# Tuning a nanobody against a Roadblock/LC7 protein

The target was a Roadblock/LC7 family protein from Natrialbaceae.

Target sequence: MSMTTESPGYTALIQAAIDRETDILGPEDAIECADSVDGLVVDDDGTVVAVERDGRAVLGDLVGAYVVTAGDVAAFLIARRLENMCDREEVDLPENLAKHM

Starting nanobody, numbered sequentially along the chain: QVQLVESGGGLVQAGGSLRLSCAASGSVSNVTLRGWYRQAPGKERELVAAISKGSLTGYADSVKGRFTISRDNAKNTVYLQMNSLKPEDTAVYYCNFEVKDGGGPYGDVTDYWGKGTPVTVSS

This is the structural model for those sequences.
Amino acid sequence: MSMTTESPGYTALIQAAIDRETDILGPEDAIECADSVDGLVVDDDGTVVAVERDGRAVLGDLVGAYVVTAGDVAAFLIARRLENMCDREEVDLPENLAKHM
Amino acid sequence: QVQLVESGGGLVQAGGSLRLSCAASGSVSNVTLRGWYRQAPGKERELVAAISKGSLTGYADSVKGRFTISRDNAKNTVYLQMNSLKPEDTAVYYCNFEVKDGGGPYGDVTDYWGKGTPVTVSS
């Protein structure tokens, strides 16, 4: 029963983060970072196929991977994209992203 | 139609300073992010700095502490104060405005780009 993957909300946020970084790093590098994240499955177009761990944890690991690659500004830019999608008070964001909100 | 026009670039010695300006011509609303990017010959374009409509700022690690992004009260101009310039800062600098197109939360983001202003930092 607790095998449920990330809720639809986190899948959308993870997709938005990948899309943001694709604009900055290009699709190959952005997808390569996403591929390094345990529990995250992304296709060759950068589309999230599955989130097989806790969505907040996967999002945090993804943001962390981008920060390693492109610096803390990567998290800042992801935060700017996510603030346009939903009320951030309704979503529990990982701390490496929340500090930019 | 909206055009972004950069100014303030030029030739400067290492250790020097420049102030870049970018102004939007025409009517633009719902600007959610203003940024500066740069591209050196033979390199990919990279983000330098960005400022949100709420005046939150982000900087590439390579420029943090040396560059400052700001915007004016009119909200259609963005500046980049570049101090302690290094030869590796040599690039064409582009301003970028991200605009939320459409009135709802599902509107697309549209990017407007300037034509670029060259900056050369000599050693």

Every structure and binding outcome here was computed rather than measured.

## The face around target Phe76, Arg80 and Asn84

We began in the binder's CDR2 with threonine 57 to isoleucine, where the threonine only grazed target Phe76. The predicted verdict on binding was steady, so the starting sequence remained our working design. Isoleucine grazed the same ring, and its extra hydrophobic surface apparently went unused.

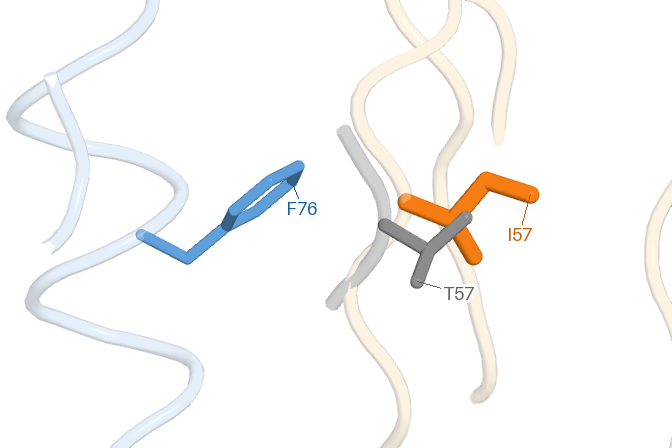
Threonine 57 to isoleucine near target Phe76, with the old side chain gray, the new one orange and the target blue. In every panel, a dashed line is a polar contact in that particular model; the text counts only contacts that most of the models share.

Next came leucine 33 to isoleucine, in CDR1. The leucine rested against target Arg80. This variant was predicted to bind less tightly than the working design, and it could not be placed reliably on the target. The two side chains are isomers, so shape may matter here: isoleucine branches closer to the backbone.

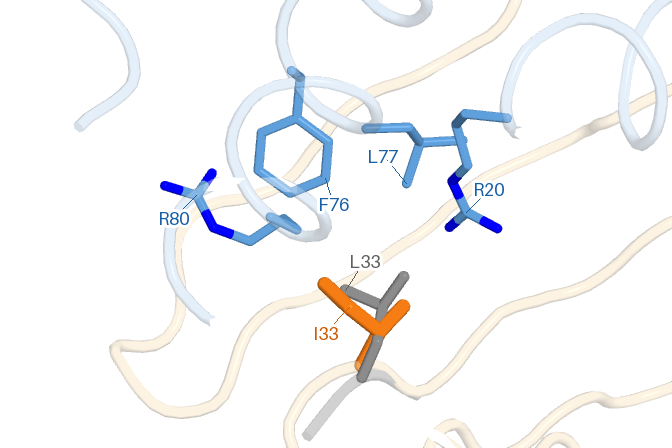
Leucine 33 to isoleucine, with target Arg20, Phe76, Leu77 and Arg80.

Back in CDR2, we changed leucine 56 to tyrosine. The leucine lay against target Phe76. With this substitution, predicted affinity was lost. No dependable pose emerged, but a larger, more polar side chain plausibly fitted that hydrophobic contact less well.

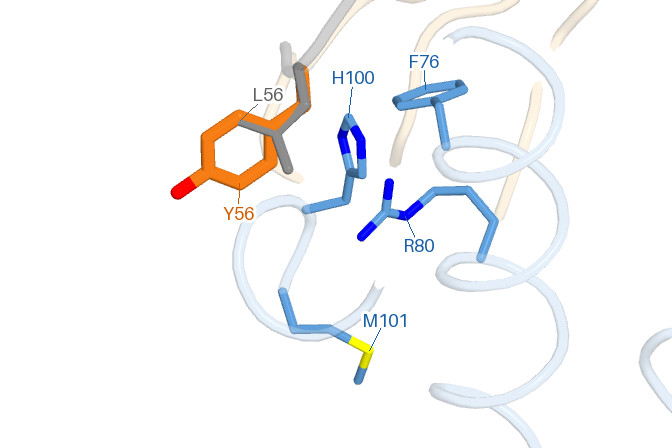
Leucine 56 to tyrosine, with target Phe76, Arg80, His100 and Met101.

Then we tried glutamate 98 to methionine, in CDR3, where the glutamate formed salt bridges with target Arg20 and Arg81. Predicted binding worsened sharply, and the pose became uncertain. Methionine has comparable reach but no charge, so it probably left those arginines without a partner.

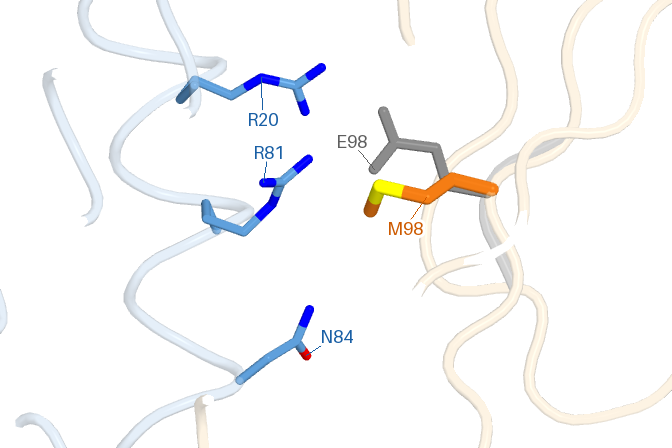
Glutamate 98 to methionine, laid onto the earlier pose, with target Arg20, Arg81 and Asn84.

The next step was threonine 32 to valine, at a CDR1 position that brushed target Asn84. The modelled complex held about as tightly as before, and we kept threonine. Valine made the same light contact, suggesting that the hydroxyl contributed little at this stage.

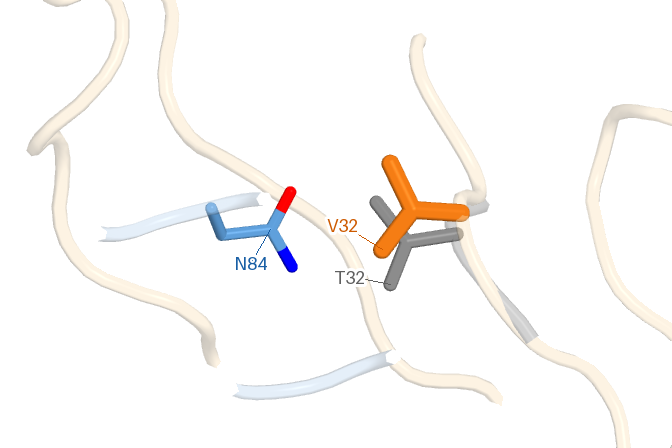
Threonine 32 to valine, beside target Asn84.

We returned to the residue resting on target Arg80, with leucine 33 to valine. Predicted affinity fell, again without a trustworthy pose. Valine and isoleucine both branch at the beta carbon, so leucine's more distant branch may be what suits the long aliphatic stem of the arginine.

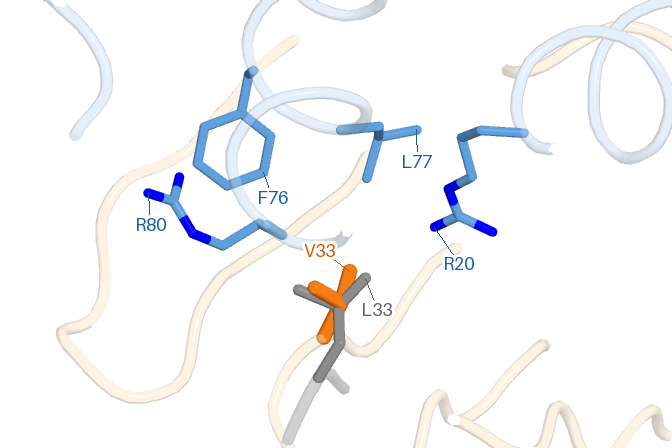
Leucine 33 to valine, with target Arg20, Phe76, Leu77 and Arg80.

## The CDR2 and CDR3 loops

In CDR2 we tried glycine 54 to arginine. The glycine had no lasting contact with the target. Predicted binding improved, and this became the working design. The arginine formed a salt bridge with target Glu83 and a hydrogen bond to the backbone of target Met101. Those gains apparently outweighed any repulsion from the nearby target Arg80.

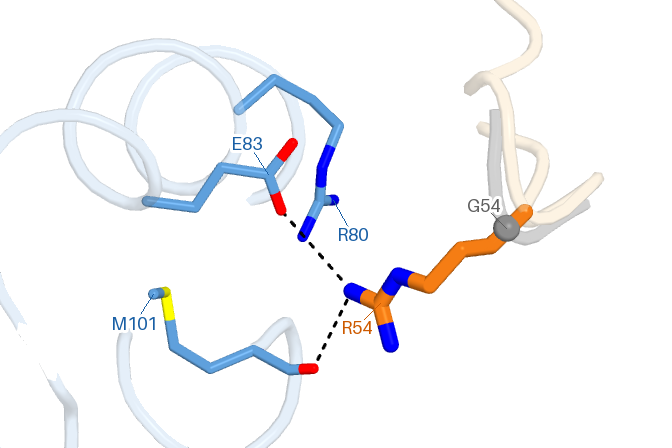
Glycine 54 to arginine, with target Arg80, Glu83 and Met101.

In CDR3 came proline 105 to tyrosine, where the proline skimmed target Asn84. The variant was expected to bind about as tightly as the working design, so proline stayed. The tyrosine did settle against target Ser7, Pro8 and Met85, a reminder that new contacts need not bring a predicted gain.

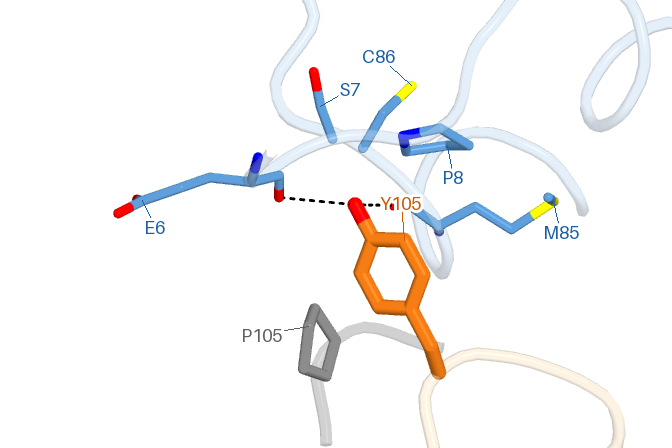
Proline 105 to tyrosine, the old binder laid onto the new pose, with target Glu6, Ser7, Pro8, Met85 and Cys86.

We then paired leucine 56 to arginine with glycine 58 to alanine, both in CDR2. The leucine lay against target Phe76, while the glycine grazed target Val73 and Phe76. Together they cost a great deal of predicted affinity and left no reliable pose. A charge at a hydrophobic contact could be responsible, as could crowding by the new methyl group; this step could not separate them.

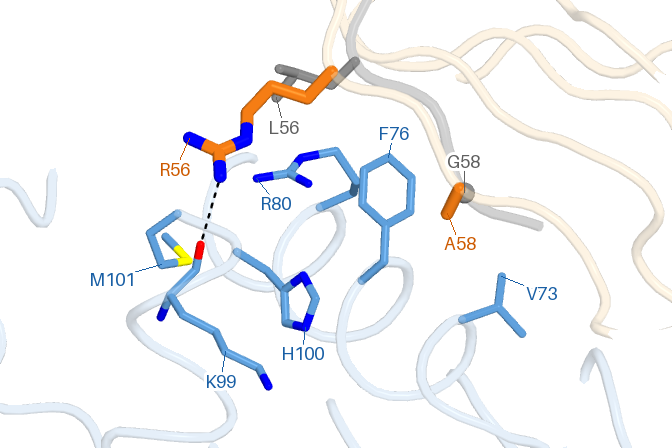
Leucine 56 to arginine and glycine 58 to alanine, with target Val73, Phe76, Arg80, Lys99, His100 and Met101.

Another pair followed in CDR3: glycine 104 to serine and aspartate 108 to glutamate. Neither original residue touched the target consistently. The predicted verdict was an improvement, and both were carried forward. Neither replacement made a lasting contact either, so the contacts offered no explanation. The loop's shape may have shifted, but we could not credit either substitution alone.

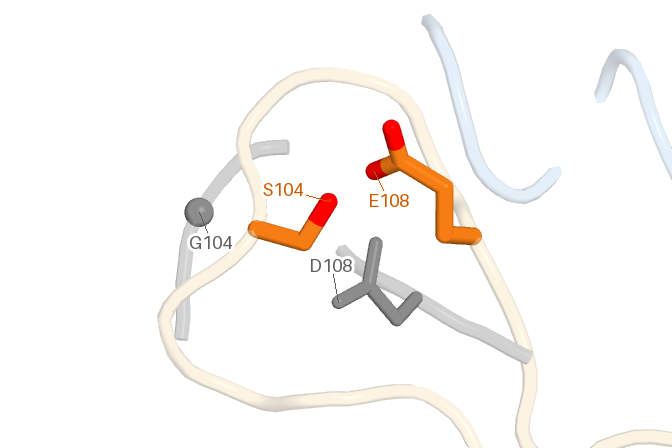
Glycine 104 to serine and aspartate 108 to glutamate, with no target residue close enough to draw.

## CDR1 and CDR2

On this background we repeated threonine 57 to isoleucine, the threonine still just brushing target Phe76. This time the complex was predicted to be far weaker than the working design's. Isoleucine brushed the ring as before, while binder Leu33 lost a contact it had by then made with Phe76. So small a change hardly explained the drop, but the substitution's effect evidently depended on its background.

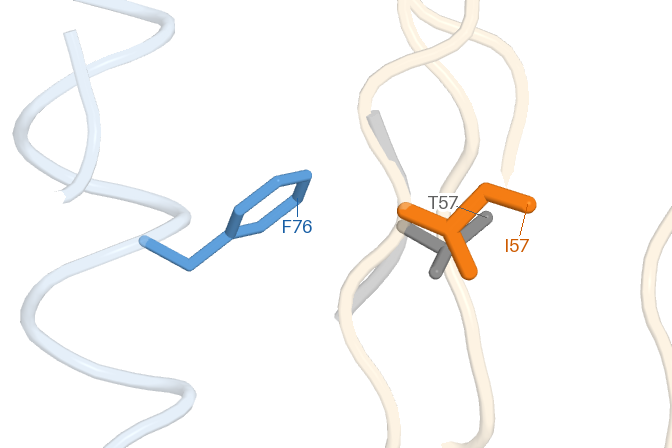
Threonine 57 to isoleucine, near target Phe76.

Next was threonine 32 to isoleucine. By now the threonine sat firmly against target Asn84. Predicted affinity was lost. Isoleucine only skimmed Asn84, and binder Leu33 left target Phe76, although binder Glu98 regained a salt bridge with target Arg81. Since valine had been tolerated earlier, added bulk was a likelier cause than the missing hydroxyl, though the backgrounds differed.

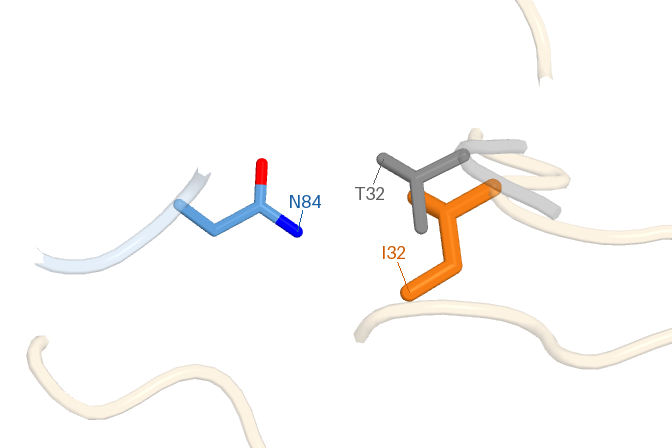
Threonine 32 to isoleucine, beside target Asn84.

We then tried arginine 54 to phenylalanine, replacing the residue that engaged target Glu83 and the Met101 backbone from beside Arg80. Predicted binding worsened greatly. The phenylalanine found no lasting contact, and again binder Leu33 left target Phe76 while binder Glu98 recovered target Arg81. Arginine's advantage therefore seemed to come from charge and hydrogen bonding rather than size.

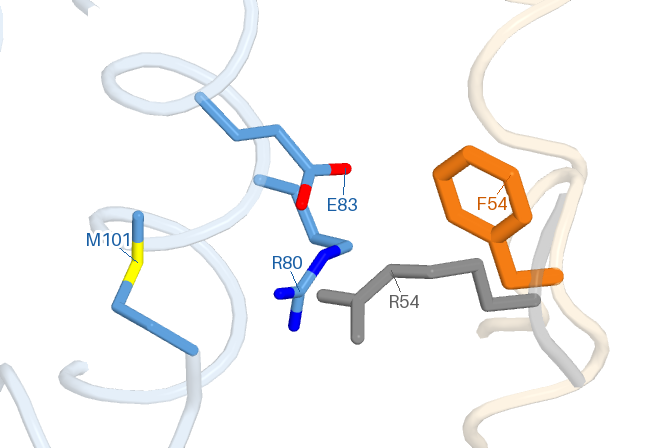
Arginine 54 to phenylalanine, with target Arg80, Glu83 and Met101.

Next door, we changed serine 55 to glycine. The serine had no persistent hold on the target. The variant was predicted to bind less tightly than the working design. Glycine had no hold either, leaving the contacts uninformative; perhaps it loosened the loop that presented binder Arg54 and Leu56.

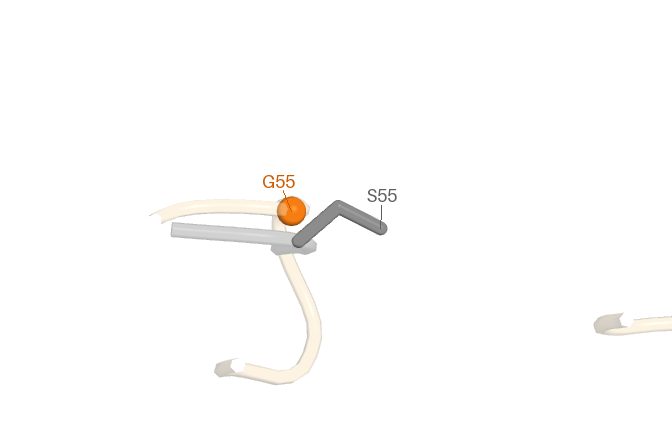
Serine 55 to glycine, with no target residue close enough to draw.

## The tip of CDR3

We revisited proline 105 to tyrosine, now with binder Ser104 and Glu108 in place and the proline grazing target Met85. Predicted affinity was gained, and the variant became the working design. The tyrosine lay against target Pro8 and Ala12, and binder Ser104 formed a backbone-to-backbone hydrogen bond with target Cys86, although binder Leu33 left target Phe76. The earlier CDR3 pair may have let the ring settle more productively than it had before.

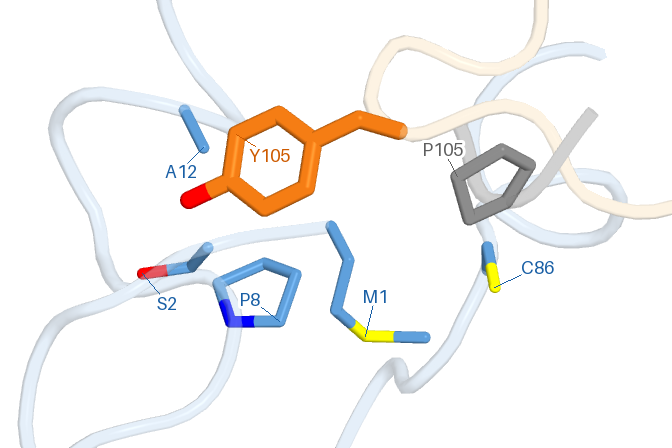
Proline 105 to tyrosine, the old binder laid onto the new pose, with target Met1, Ser2, Pro8, Ala12 and Cys86.

Then came glycine 107 to alanine. The glycine's backbone was hydrogen-bonded to target Arg81. The predicted verdict was much worse. Alanine made no lasting contact, and the losses spread: binder Ser104 parted from target Cys86, binder Tyr105 from target Ala12, and framework Tyr37 from target Ile24. The loop probably needed a conformation, or a close approach, that only glycine allowed.

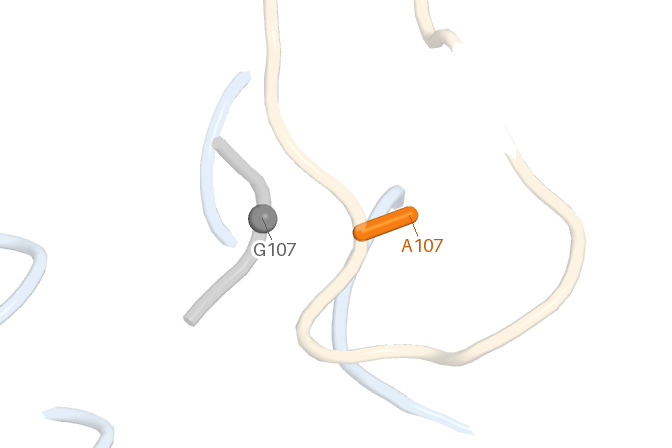
Glycine 107 to alanine, the old binder laid onto the new pose, with no target residue close enough to draw.

We next combined threonine 57 to leucine, in CDR2, with tyrosine 106 to asparagine. The threonine grazed target Phe76, and the tyrosine lay against target Ala12 and Gln15. The modelled complex was far weaker than the working design's. Leucine still only grazed Phe76, and asparagine merely brushed target Ala16 and Met85. Binder Thr32, Tyr37 and Ser104 lost their holds on target Asn84, Ile24 and Cys86, respectively. Binder Leu33 regained target Phe76, while binder Arg54 drew near the similarly charged target Arg88. Either substitution could have contributed.

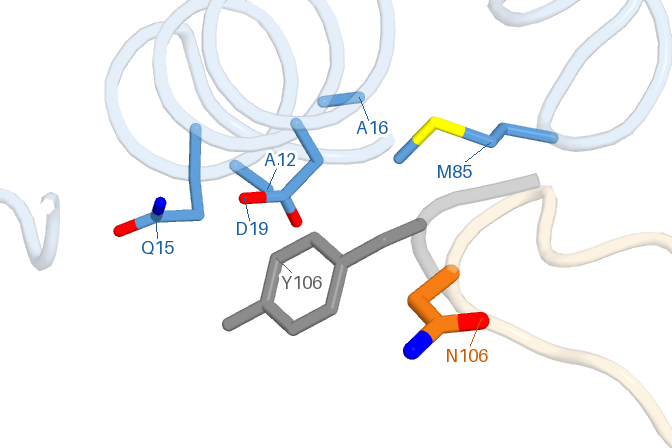
Tyrosine 106 to asparagine, with target Ala12, Gln15, Ala16, Asp19 and Met85.

With glycine 107 to glutamine, we again replaced the residue whose backbone bonded to target Arg81. A large amount of predicted affinity was lost. Glutamine leaned on target Asn84 and hydrogen-bonded to its backbone, but binder Lys100 lost its own bond to that backbone. The binder's Ser104 also left target Cys86, and its Tyr105 left target Ala12. As with alanine, adding a side chain seemed to unseat the loop.

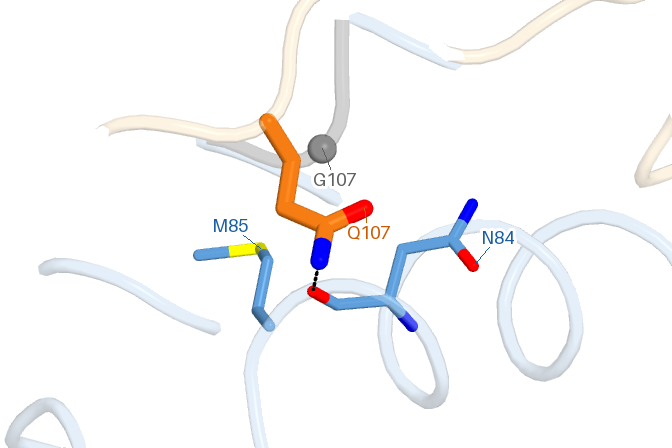
Glycine 107 to glutamine, the old binder laid onto the new pose, with target Asn84 and Met85.

We also tried tyrosine 106 to asparagine alone, removing the ring from target Ala12 and Gln15. Predicted binding worsened. Asparagine just skimmed target Met85. Binder Thr32, Ser104 and Tyr105 lost target Asn84, Cys86 and Ala12, respectively, though binder Leu33 regained target Phe76. The broad ring probably helped anchor the loop against the helix. This drop was smaller than the pair's, suggesting that Leu57 had carried its own cost.

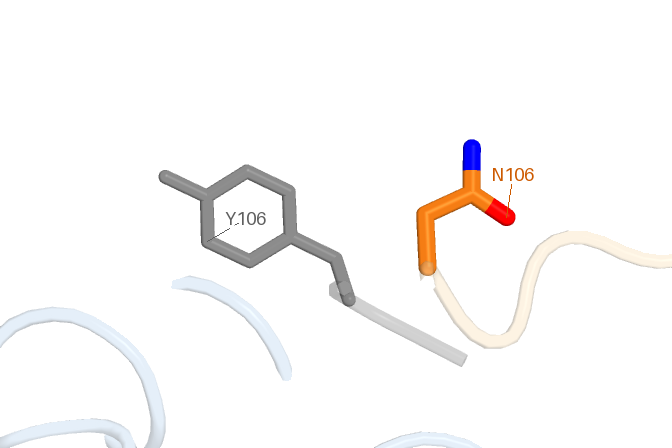
Tyrosine 106 to asparagine, the old binder laid onto the new pose, with no target residue close enough to draw.

## The whole interface

The best design carried glycine 54 to arginine, glycine 104 to serine, proline 105 to tyrosine and aspartate 108 to glutamate. It was predicted to bind far better than the start, with a confidently modelled interface.

Its sequence was: QVQLVESGGGLVQAGGSLRLSCAASGSVSNVTLRGWYRQAPGKERELVAAISKRSLTGYADSVKGRFTISRDNAKNTVYLQMNSLKPEDTAVYYCNFEVKDGGSYYGEVTDYWGKGTPVTVSS

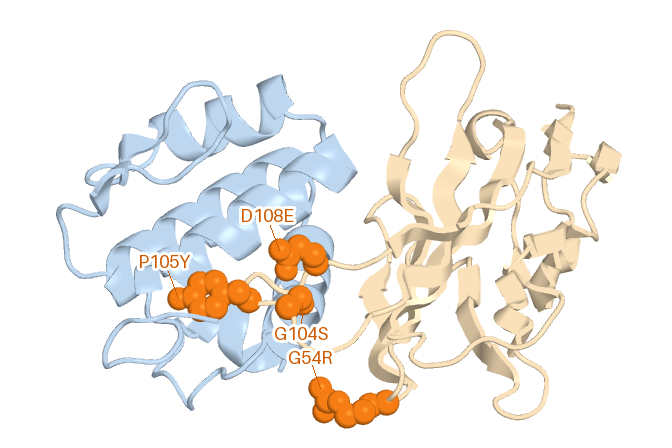
The final complex, with the target pale blue, the binder pale orange and the side chains that differ from the start as orange spheres.

So what did this target want? The predictions favored leucines at binder positions 33 and 56, against target Arg80 and Phe76. They favored complementary charges, with binder Glu98 facing target Arg20 and binder Arg54 reaching target Glu83 and the Met101 backbone. In CDR3, they favored tyrosines at 105 and 106 over target Pro8, Ala12 and Gln15, the former only alongside binder Ser104 and Glu108. Glycine was preferred at 107, where the backbone met target Arg81.

The binder's Thr32 and Lys100 held target Asn84, while its framework Tyr37 lay on target Ile24 and its Leu47 on target Val73 and Leu77. Those three contacts beyond Thr32 went untested, as did the possible repulsion between binder Asp111 and target Asp23.

On the binder, the predictions argued against beta-branching at 33, tyrosine at 56, hydrophobic replacements for the charges at 54 and 98, glycine at 55, a small polar residue at 106, and added side chains at 107. Once the loops had changed, they also disfavored larger hydrophobic residues at 32 and 57, so a substitution that looked neutral in one design was worth retesting in the next.